A tyrosine on a loop near the start of the chain marks this site on BaeB, a putative bacterial zinc-dependent hydrolase of polyketide biosynthesis. It offers a partner both an aromatic ring and a hydroxyl, and the partner here is a helical minibinder of 79 residues. Every structure and every verdict below comes from prediction, and no affinity has been measured.

Target: MKVVLLNKNNTVYTSNAYLVLGNWNRLEDINTLIDVGADGSIISEIENVHSGVGKNKVDQIILTHNHFDHTKNLAAIKKQYNTKVYAFSPGDFVDELLKDGQMISIADMVFQVIHTPNHSSDSICLYCEEEGVLFSGDAPLRITSISGSYSNDFIRTIERLHRLNIRTIYSGHDLPLKKGVKEMLEMTLKNVKTARLLMMI

Starting binder: MPSEARELLEALRSFARQQGMSERELRDLIDAARNSRDGQHLRRFYDFLMRNPEFRRRHGRIVRRIRSLEAFKRLLREV

Predicted starting complex, target first:
């Protein structure tokens, strides 16, 4: 698969958005927009991406969660491309609900939906085992301090992600993390467990 | 609300209008920044404000008061 980062800029406050394409732009590939950002330039950005002759630019939209900086362009994008919108919870313009553990085709790959209700109750990650890719949205995966307080559900979420073979993270607001992912998740897990133990003392 | 925190909130409301952001959207952004477990939402919002030429031009007094991430964090908690 190919991942195109969209809506990253310093002029409009927005999330990242990702257009995910197959390596060969095959007709059967499911061109997927993961989040839609808040900067209206996203339609022009999408139109400038090479997606293959006779292919739609966007075949489906998946929202990682419902915060405005990830969803603001949804009405305009849905009008332009007339595609289905998937999310974990009901919302404006959402056509279909995702379930934890659900498998979904994205581009030329299969992803697992992982419910990660920490940043928001509707937050998800999308994991491709074959490519070792995670689209994390705004999940707080880098924790460098033991001074915080973390719920059991959050610790279970980090344990679940730590057990996966994640090599690359495409997050909601940062540049792609392509190195040191296992080390980061191990550090995060250690720190949140340590912070929990200190709260018990 | 302390006067510095009120001044920050007024600057953030002006920022929201410039961005086409509703009052509810601004509140959600502030809440996400305050509740950021890894500090990434807080740092991201701070960096965006401090790098935005229009915000810097219009709100120079606030820019001088939030010269560090920690100063921004402290004021934002009172907003």
């Amino acid at each position: 698969m190919k991942v195109v980062l969209l809506n990253k800029n310093n002029t409009v406050y927005t999330s990242n958005a990702y257009l995910v394409l197959g390596n060969w732009n095959r007709l059967e590939d499911i061109n997927t927009l993961i989040d839609v950002g808040a900067d209206g330039s996203i339609i022009s950005e999408i139109e400038n991406v090479h997606s293959g002759v006779g292919k739609n630019k966007v075949d489906q939209i998946i929202l990682t969660h419902n915060h405005f900086d990830h969803t603001k362009n949804l009405a305009a994008i849905k009008k332009q491309y007339n595609t289905k919108v998937y999310a974990f919870s009901p919302g404006d313009f959402v056509d279909e609900l995702l379930k934890d553990g659900q498998m979904i085709s994205i581009a030329d790959m299969v992803f697992q939906v992982i419910h990660t209700p920490n940043h928001s109750s509707d937050s998800i990650c999308l994991y491709c085992e074959e490519e070792g890719v995670l689209f994390s949205g705004d999940a707080p995966l880098r924790i460098t301090s033991i001074s915080g307080s973390y719920s059991n559900d959050f610790i279970r979420t980090i344990e679940r992600l730590h057990r996966l073979n994640i090599r690359t993270i495409y997050s909601g607001h940062d540049l792609p993390l392509k190195k040191g992912v296992k080390e980061m998740l191990e550090m995060t897990l250690k720190n949140v467990k340590t912070a929990r133990l200190l709260m018990m003392i | 609300m302390p006067s510095e925190a009120r001044e920050l909130l007024e600057a953030l409301r002006s920022f929201a209008r410039q961005q086409g952001m509703s009052e509810r959207e601004l509140r959600d952004l502030i809440d996400a920044a305050r509740n950021s477990r890894d500090g990434q939402h807080l740092r991201r919002f701070y960096d965006f404000l401090m790098r935005n030429p229009e915000f810097r031009r219009r709100h120079g007094r606030i820019v001088r008061r939030i010269r560090s991430l920690e100063a921004f964090k402290r004021l934002l908690r009172e907003v």

The tyrosine is the target's Y13, and the binder's L29 and F48 rest against it. Elsewhere the target presents F68 and K72 on a helix, a polar group comprising H119, D138, H173 and D174, and a more hydrophobic patch around P140 and Y150. Every change is made in the binder, and each mutant is built from and compared with the working design, the best so far.

The first mutant, L29F, replaces the helix 2 leucine that touches the target's Y13. It is expected to be a weaker binder. The phenylalanine still meets Y13, and the binder's F45 now does too. Crowding between the rings is possible, but the contacts alone do not explain the loss.

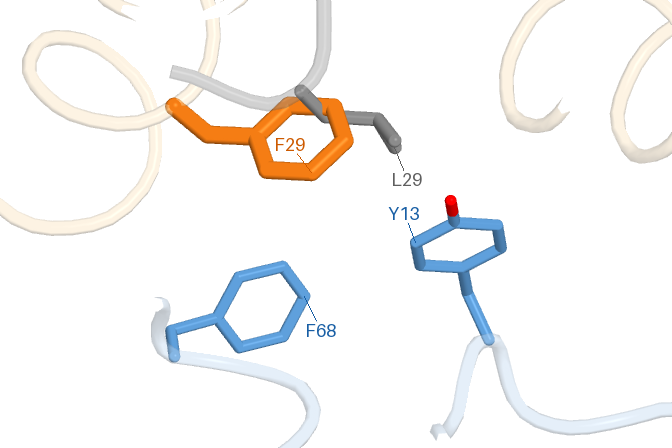
L29F beside the target's Y13 and F68, with the old side chain in gray, the new one in orange and target residues in blue. Each close-up shows one of several predicted models, with close polar atoms joined by dashes; only those that persist from model to model count as bonds in the text.

F15E and L29Y together alter that same leucine and a helix 1 phenylalanine with no lasting target contact. A much weaker binder is expected, and no reliable bound arrangement emerges. A charge at position 15 may disturb the binder's own core, or the tyrosine may fit badly; the pair cannot separate these effects.

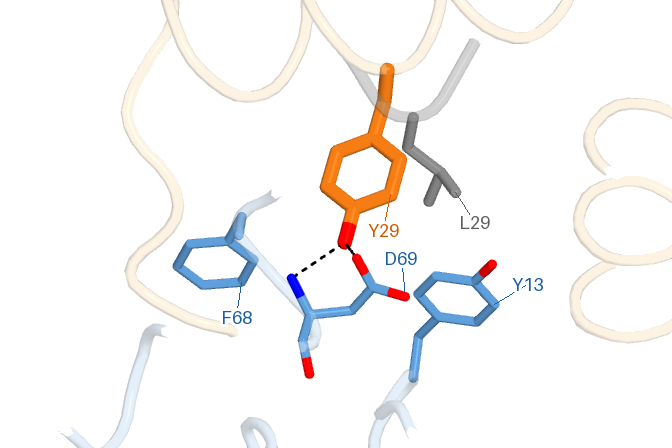
L29Y with the target's Y13, F68 and D69.

The next mutant combines R37L and F45A. The loop residue R37 lies against the target's Y150 and hydrogen-bonds to the S149 backbone, while F45, on helix 3, only grazes Y13. The pair is expected to be a stronger binder and becomes the working design. L37 settles against the target's N118, P140, Y150 and F154, and L29 gains H67, although the binder's Q19 and G20 lose their hydrogen bonds. Leucine plausibly suits this largely nonpolar patch, but removing the bulk of F45 may also contribute.

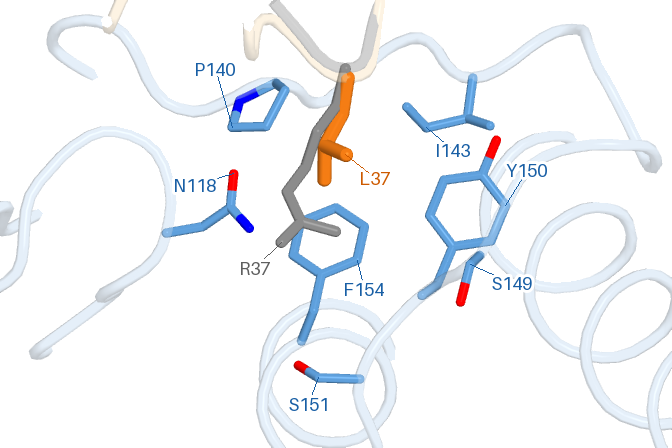
R37L among the target's N118, P140, S149, Y150 and F154.

L29R and R44N replace the leucine against the target's Y13 and H67, and a helix 3 arginine that lies on H173 and forms a salt bridge with D174. This mutant is expected to bind much more weakly. R29 leaves Y13 and pairs with the target's D69, while N44 hydrogen-bonds to D174. The binder shifts, drawing L37 off Y150 and F154, so the new polar contacts appear to be poor compensation for lost packing.

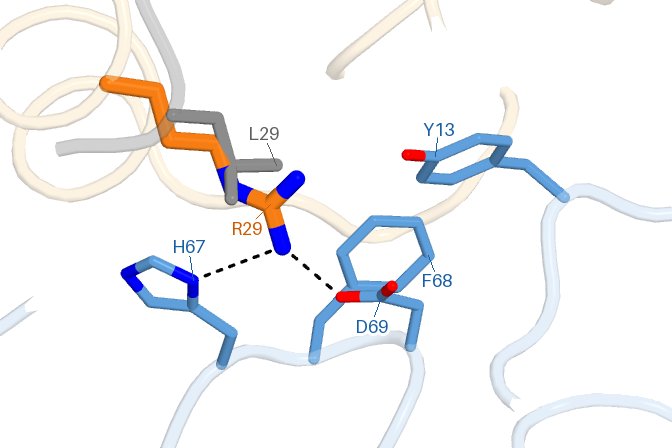
L29R near the target's Y13, H67, F68 and D69, with the old binder laid onto the new pose.

R44V changes only the arginine that meets the target's H173 and D174. The expectation is a binder of about equal strength, and the working design stays. Valine gives up the salt bridge but touches both Y13 and H173, and the binder's G20 and E25 bond to K72. The charge at position 44 therefore seems dispensable.

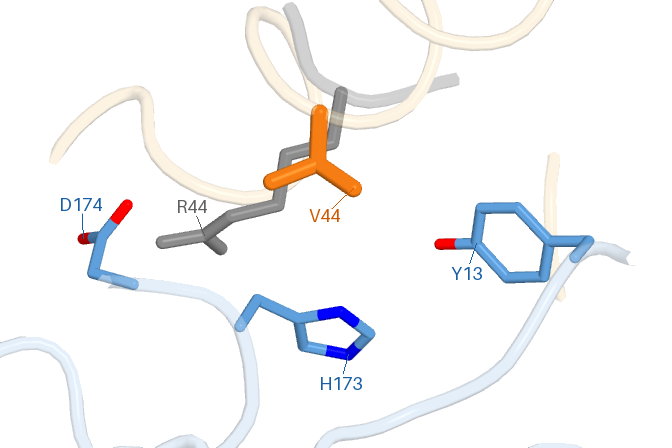
R44V with the target's Y13, H173 and D174.

M21E and R44Y pair another change at that arginine with one at the loop methionine resting on the target's F68. Here a weaker binder is expected. Y44 contacts Y13 and H173 and hydrogen-bonds to the T14 backbone, and E21 remains on F68. A carboxylate is probably a poorer neighbour for that ring than methionine, though the bulky tyrosine could share the cost.

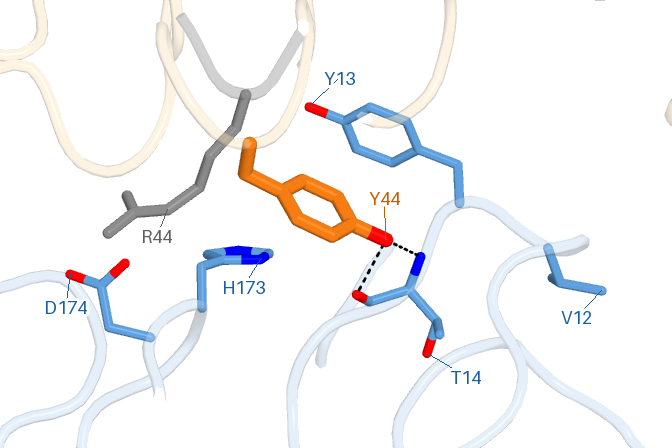
R44Y with the target's Y13, T14, H173 and D174.

L37R restores arginine in place of the leucine on the target's N118, P140, Y150 and F154, and G39L enlarges a nearby loop glycine that has no steady partner. The mutant is expected to be a far weaker binder. R37 merely brushes S149 and Y150, and L39 finds no lasting contact. Vacating the hydrophobic patch is a likely cause, as is losing glycine's backbone freedom.

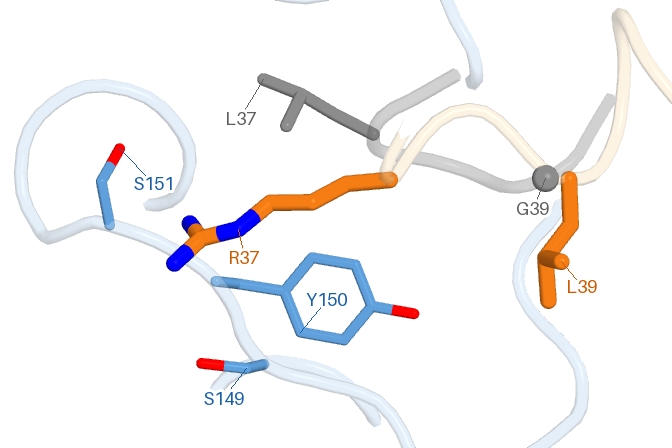
L37R and G39L near the target's S149, Y150 and S151, with the old binder laid onto the new pose.

M21I exchanges the methionine on the target's F68 for a branched hydrophobic residue. It is expected to be a weaker binder than the working design. Isoleucine still reaches F68, but L29 loses H67 and R44 its salt bridge. Methionine's flexible chain may follow the ring better, although the contacts give no clear answer.

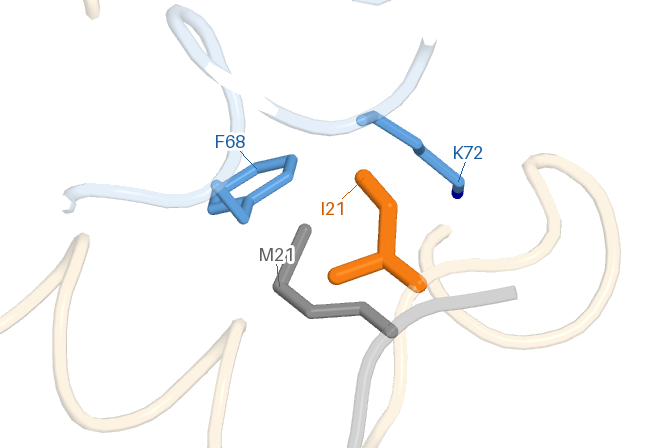
M21I beside the target's F68 and K72.

H41N replaces a helix 3 histidine that touches the target's H119 and D138 and hydrogen-bonds to the latter. A stronger binder is expected, and the change is carried forward. Asparagine hydrogen-bonds to both residues, the binder's D38 bonds to the L141 backbone, and L29 moves from H67 to F68. The compact amide probably fits this polar spot more easily than a ring does.

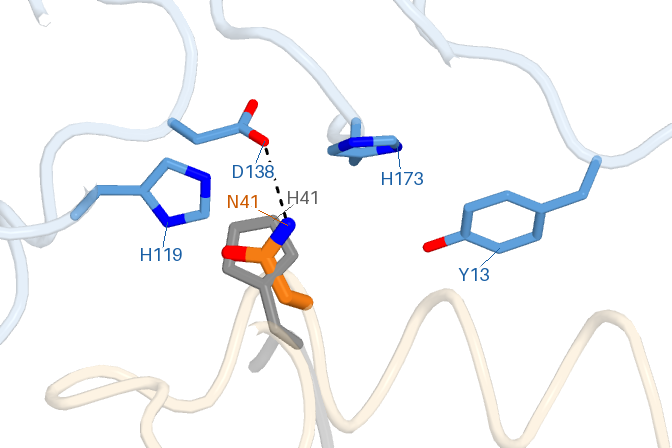
H41N among the target's Y13, H119, D138 and H173.

In the next mutant, E25I removes a helix 2 glutamate that lies on the target's F68 and forms a salt bridge with K72, while A45I enlarges an alanine scarcely in reach of Y13. This combination is expected to bind much more weakly. I25 holds no steady contact, I45 presses on Y13, and the binder shifts so that L29 loses both Y13 and F68. The missing charge and the added bulk are both plausible causes.

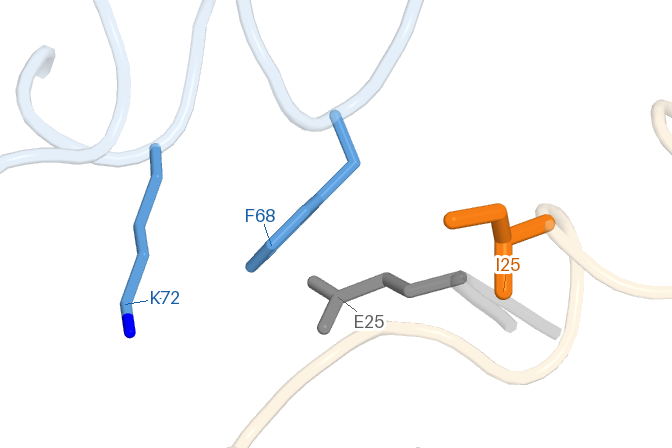
E25I with the target's F68 and K72.

L37F and A45W put aromatic rings in place of the leucine on the target's P140, Y150 and F154 and the alanine near Y13. The result is expected to be a much weaker binder. F37 keeps Y150 and F154 but loses P140, W45 meets Y13, and the binder's D38 comes away from P140, L141 and R142. One or both rings may be too large to let that loop sit close.

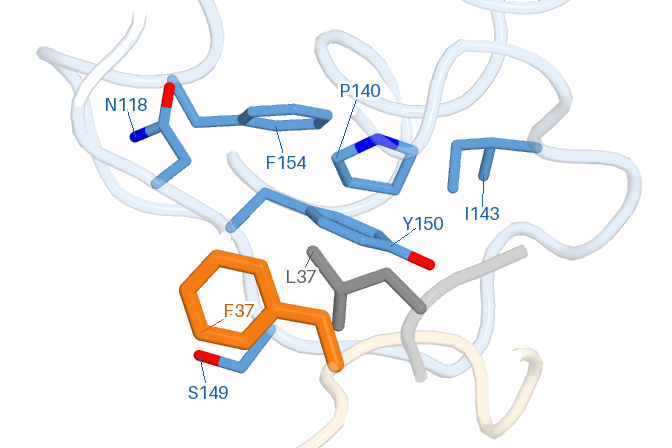
L37F among the target's P140, Y150 and F154.

D38E adds a methylene to the loop aspartate that lies against the target's P140 and R142 and hydrogen-bonds to the L141 backbone. A far weaker binder is expected. Glutamate instead touches I143 and bonds to Y150, and the binder's Q40 loses its bonds to S171 and G172. Since the charge is unchanged, side-chain length appears to be what matters.

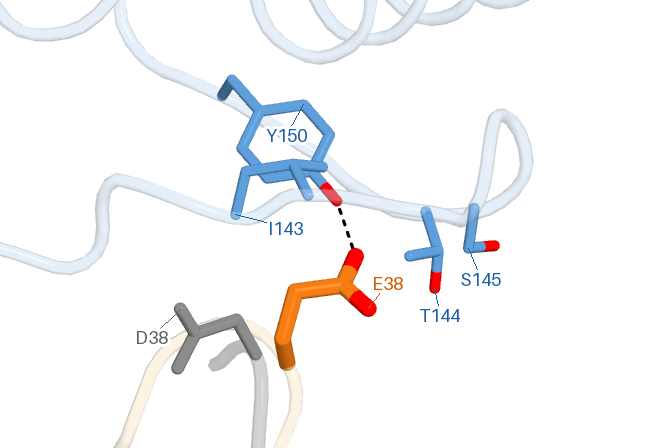
D38E near the target's I143 and Y150, with the old binder laid onto the new pose.

Q19Y alters a helix 1 glutamine that, in the working design, only skims the target's T11 and V12. This mutant is expected to be a much weaker binder, with no dependable placement on the target. Glutamine can hydrogen-bond to this loop's backbone, as it does in the starting design, and a rigid ring may lack room there.

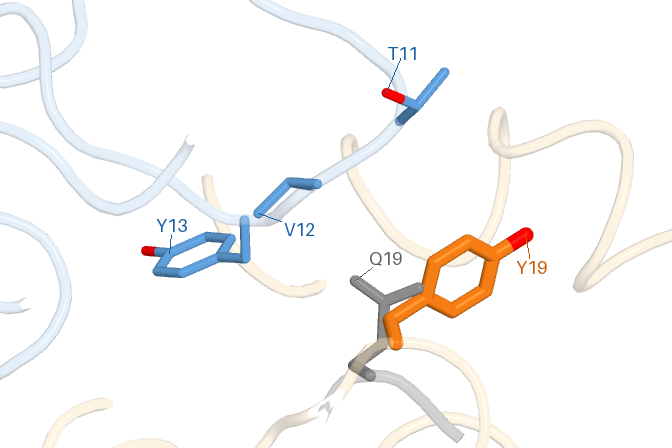
Q19Y with the target's T11, V12 and Y13.

G20S and A45N change the loop glycine whose backbone bonds to the target's K72 and the alanine at the edge of Y13. Together they are expected to give a weaker binder. S20 keeps the backbone bond and N45 hydrogen-bonds to Y13, but the binder's Q40 loses its bonds to S171, G172 and H173. A gain in one place seems to be paid for in another, and neither change is isolated.

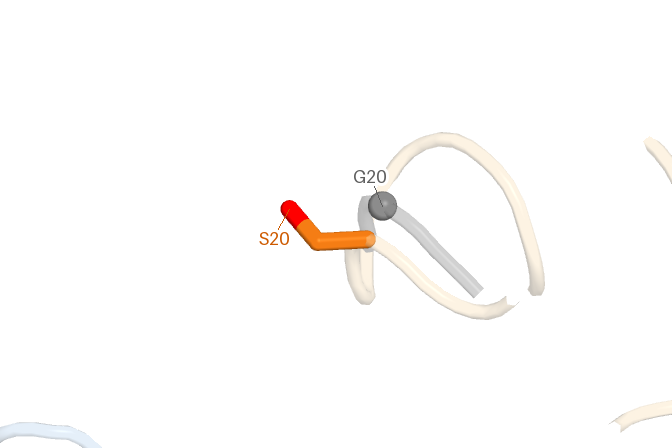
G20S, with no target residue close enough to be drawn.

N41L and R44S replace the asparagine bonded to the target's H119 and D138 and the arginine now lying on Y13 and H173. The mutant is expected to be neither a stronger nor a weaker binder, and it is set aside. L41 packs against H119, D138 and H173 without hydrogen bonds, while S44 bonds to Y13 and H173. Both changes may be neutral, or one may offset the other.

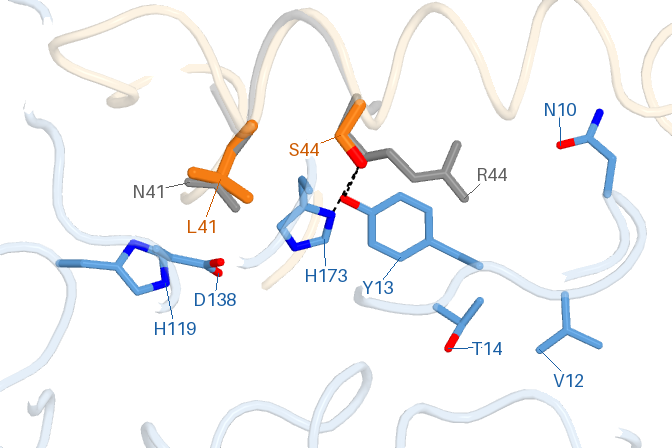
N41L and R44S among the target's Y13, H119, D138 and H173.

L29Y, this time alone, replaces the leucine spanning the target's Y13 and F68. It is expected to bind much more weakly. Tyrosine keeps F68 but leaves Y13 and hydrogen-bonds to D69. The binder shifts, breaking the E25 salt bridge and taking L37 off P140. As with arginine here, a polar tip seems to draw the side chain toward D69 at the expense of the wider fit.

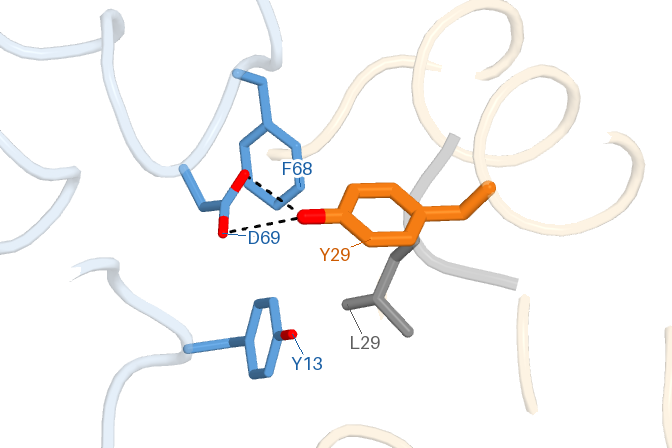
L29Y with the target's Y13, F68 and D69.

L29F and R44S come together in the next mutant, replacing the leucine on the target's Y13 and F68 and the arginine on Y13 and H173. It is expected to be a stronger binder and becomes the working design. F29 touches both aromatic rings and has no hydroxyl to offer D69, while S44 hydrogen-bonds to Y13 and H173. L29F alone is unfavourable in the starting design, so its surroundings evidently matter. F45A may have made room for it, or serine may supply the gain.

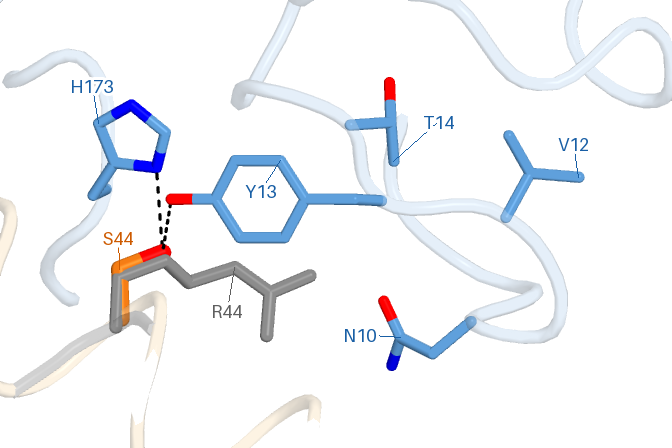
R44S with the target's Y13 and H173.

Q19M and N41H change the glutamine, now bonded again to the backbone of the target's T11 and Y13, and the asparagine bonded to D138. A much weaker binder is expected. Methionine cannot keep those bonds and makes only glancing contact with T11 and V12, and the binder's G20 loses K72. H41 bonds to D138 and H173, yet the earlier comparison favours asparagine, so both changes may contribute.

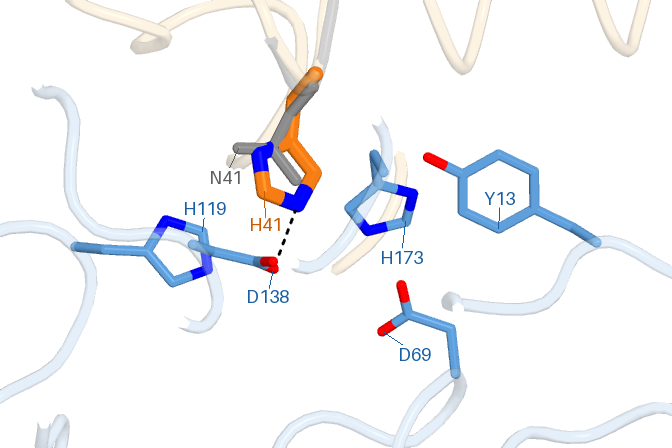
N41H among the target's Y13, H119, D138 and H173.

The best design overall carries L29F, R37L, H41N, R44S and F45A. It has a confidently predicted interface and is expected to be a much stronger binder than the starting design.

Final binder: MPSEARELLEALRSFARQQGMSERELRDFIDAARNSLDGQNLRSAYDFLMRNPEFRRRHGRIVRRIRSLEAFKRLLREV

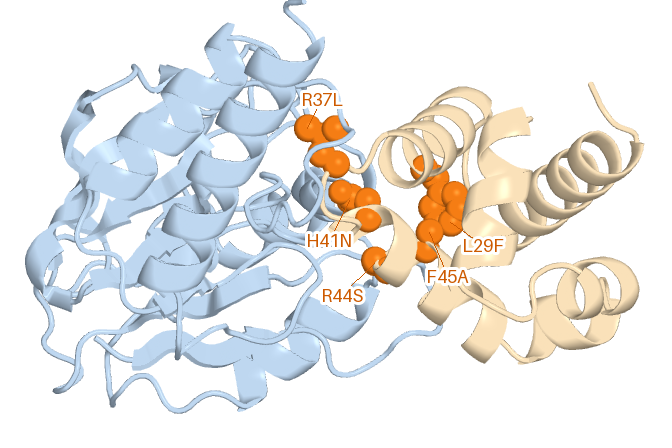
The final complex, with the target in pale blue, the binder in pale orange and the side chains that differ from the start as orange spheres.

For this target, the predictions favour nonpolar side chains on the aromatic surfaces: methionine at binder position 21 against F68, leucine at 37 against P140, Y150 and F154, and phenylalanine at 29 between Y13 and F68, at least alongside S44 and A45. The binder's F48, never varied, covers T11 to Y13.

Around that packing they favour polar groups of the right reach. In the binder, Q19 bonds to the backbone of the Y13 loop, G20 and E25 meet K72, D38 bonds to the L141 backbone, and N41 pairs with D138. Q40 and R43, also untested, hold the target's stretch from S171 to D174. Position 44 tolerates small residues and needs no charge.

The predictions disfavour a polar tip at 29, a longer acid at 38, a ring at 19 and branching at 21. They also suggest keeping position 45 small and both loop glycines in place, though that evidence comes only from paired changes. A new hydrogen bond or salt bridge is expected to bring little when making it pulls the binder off the packing it already has.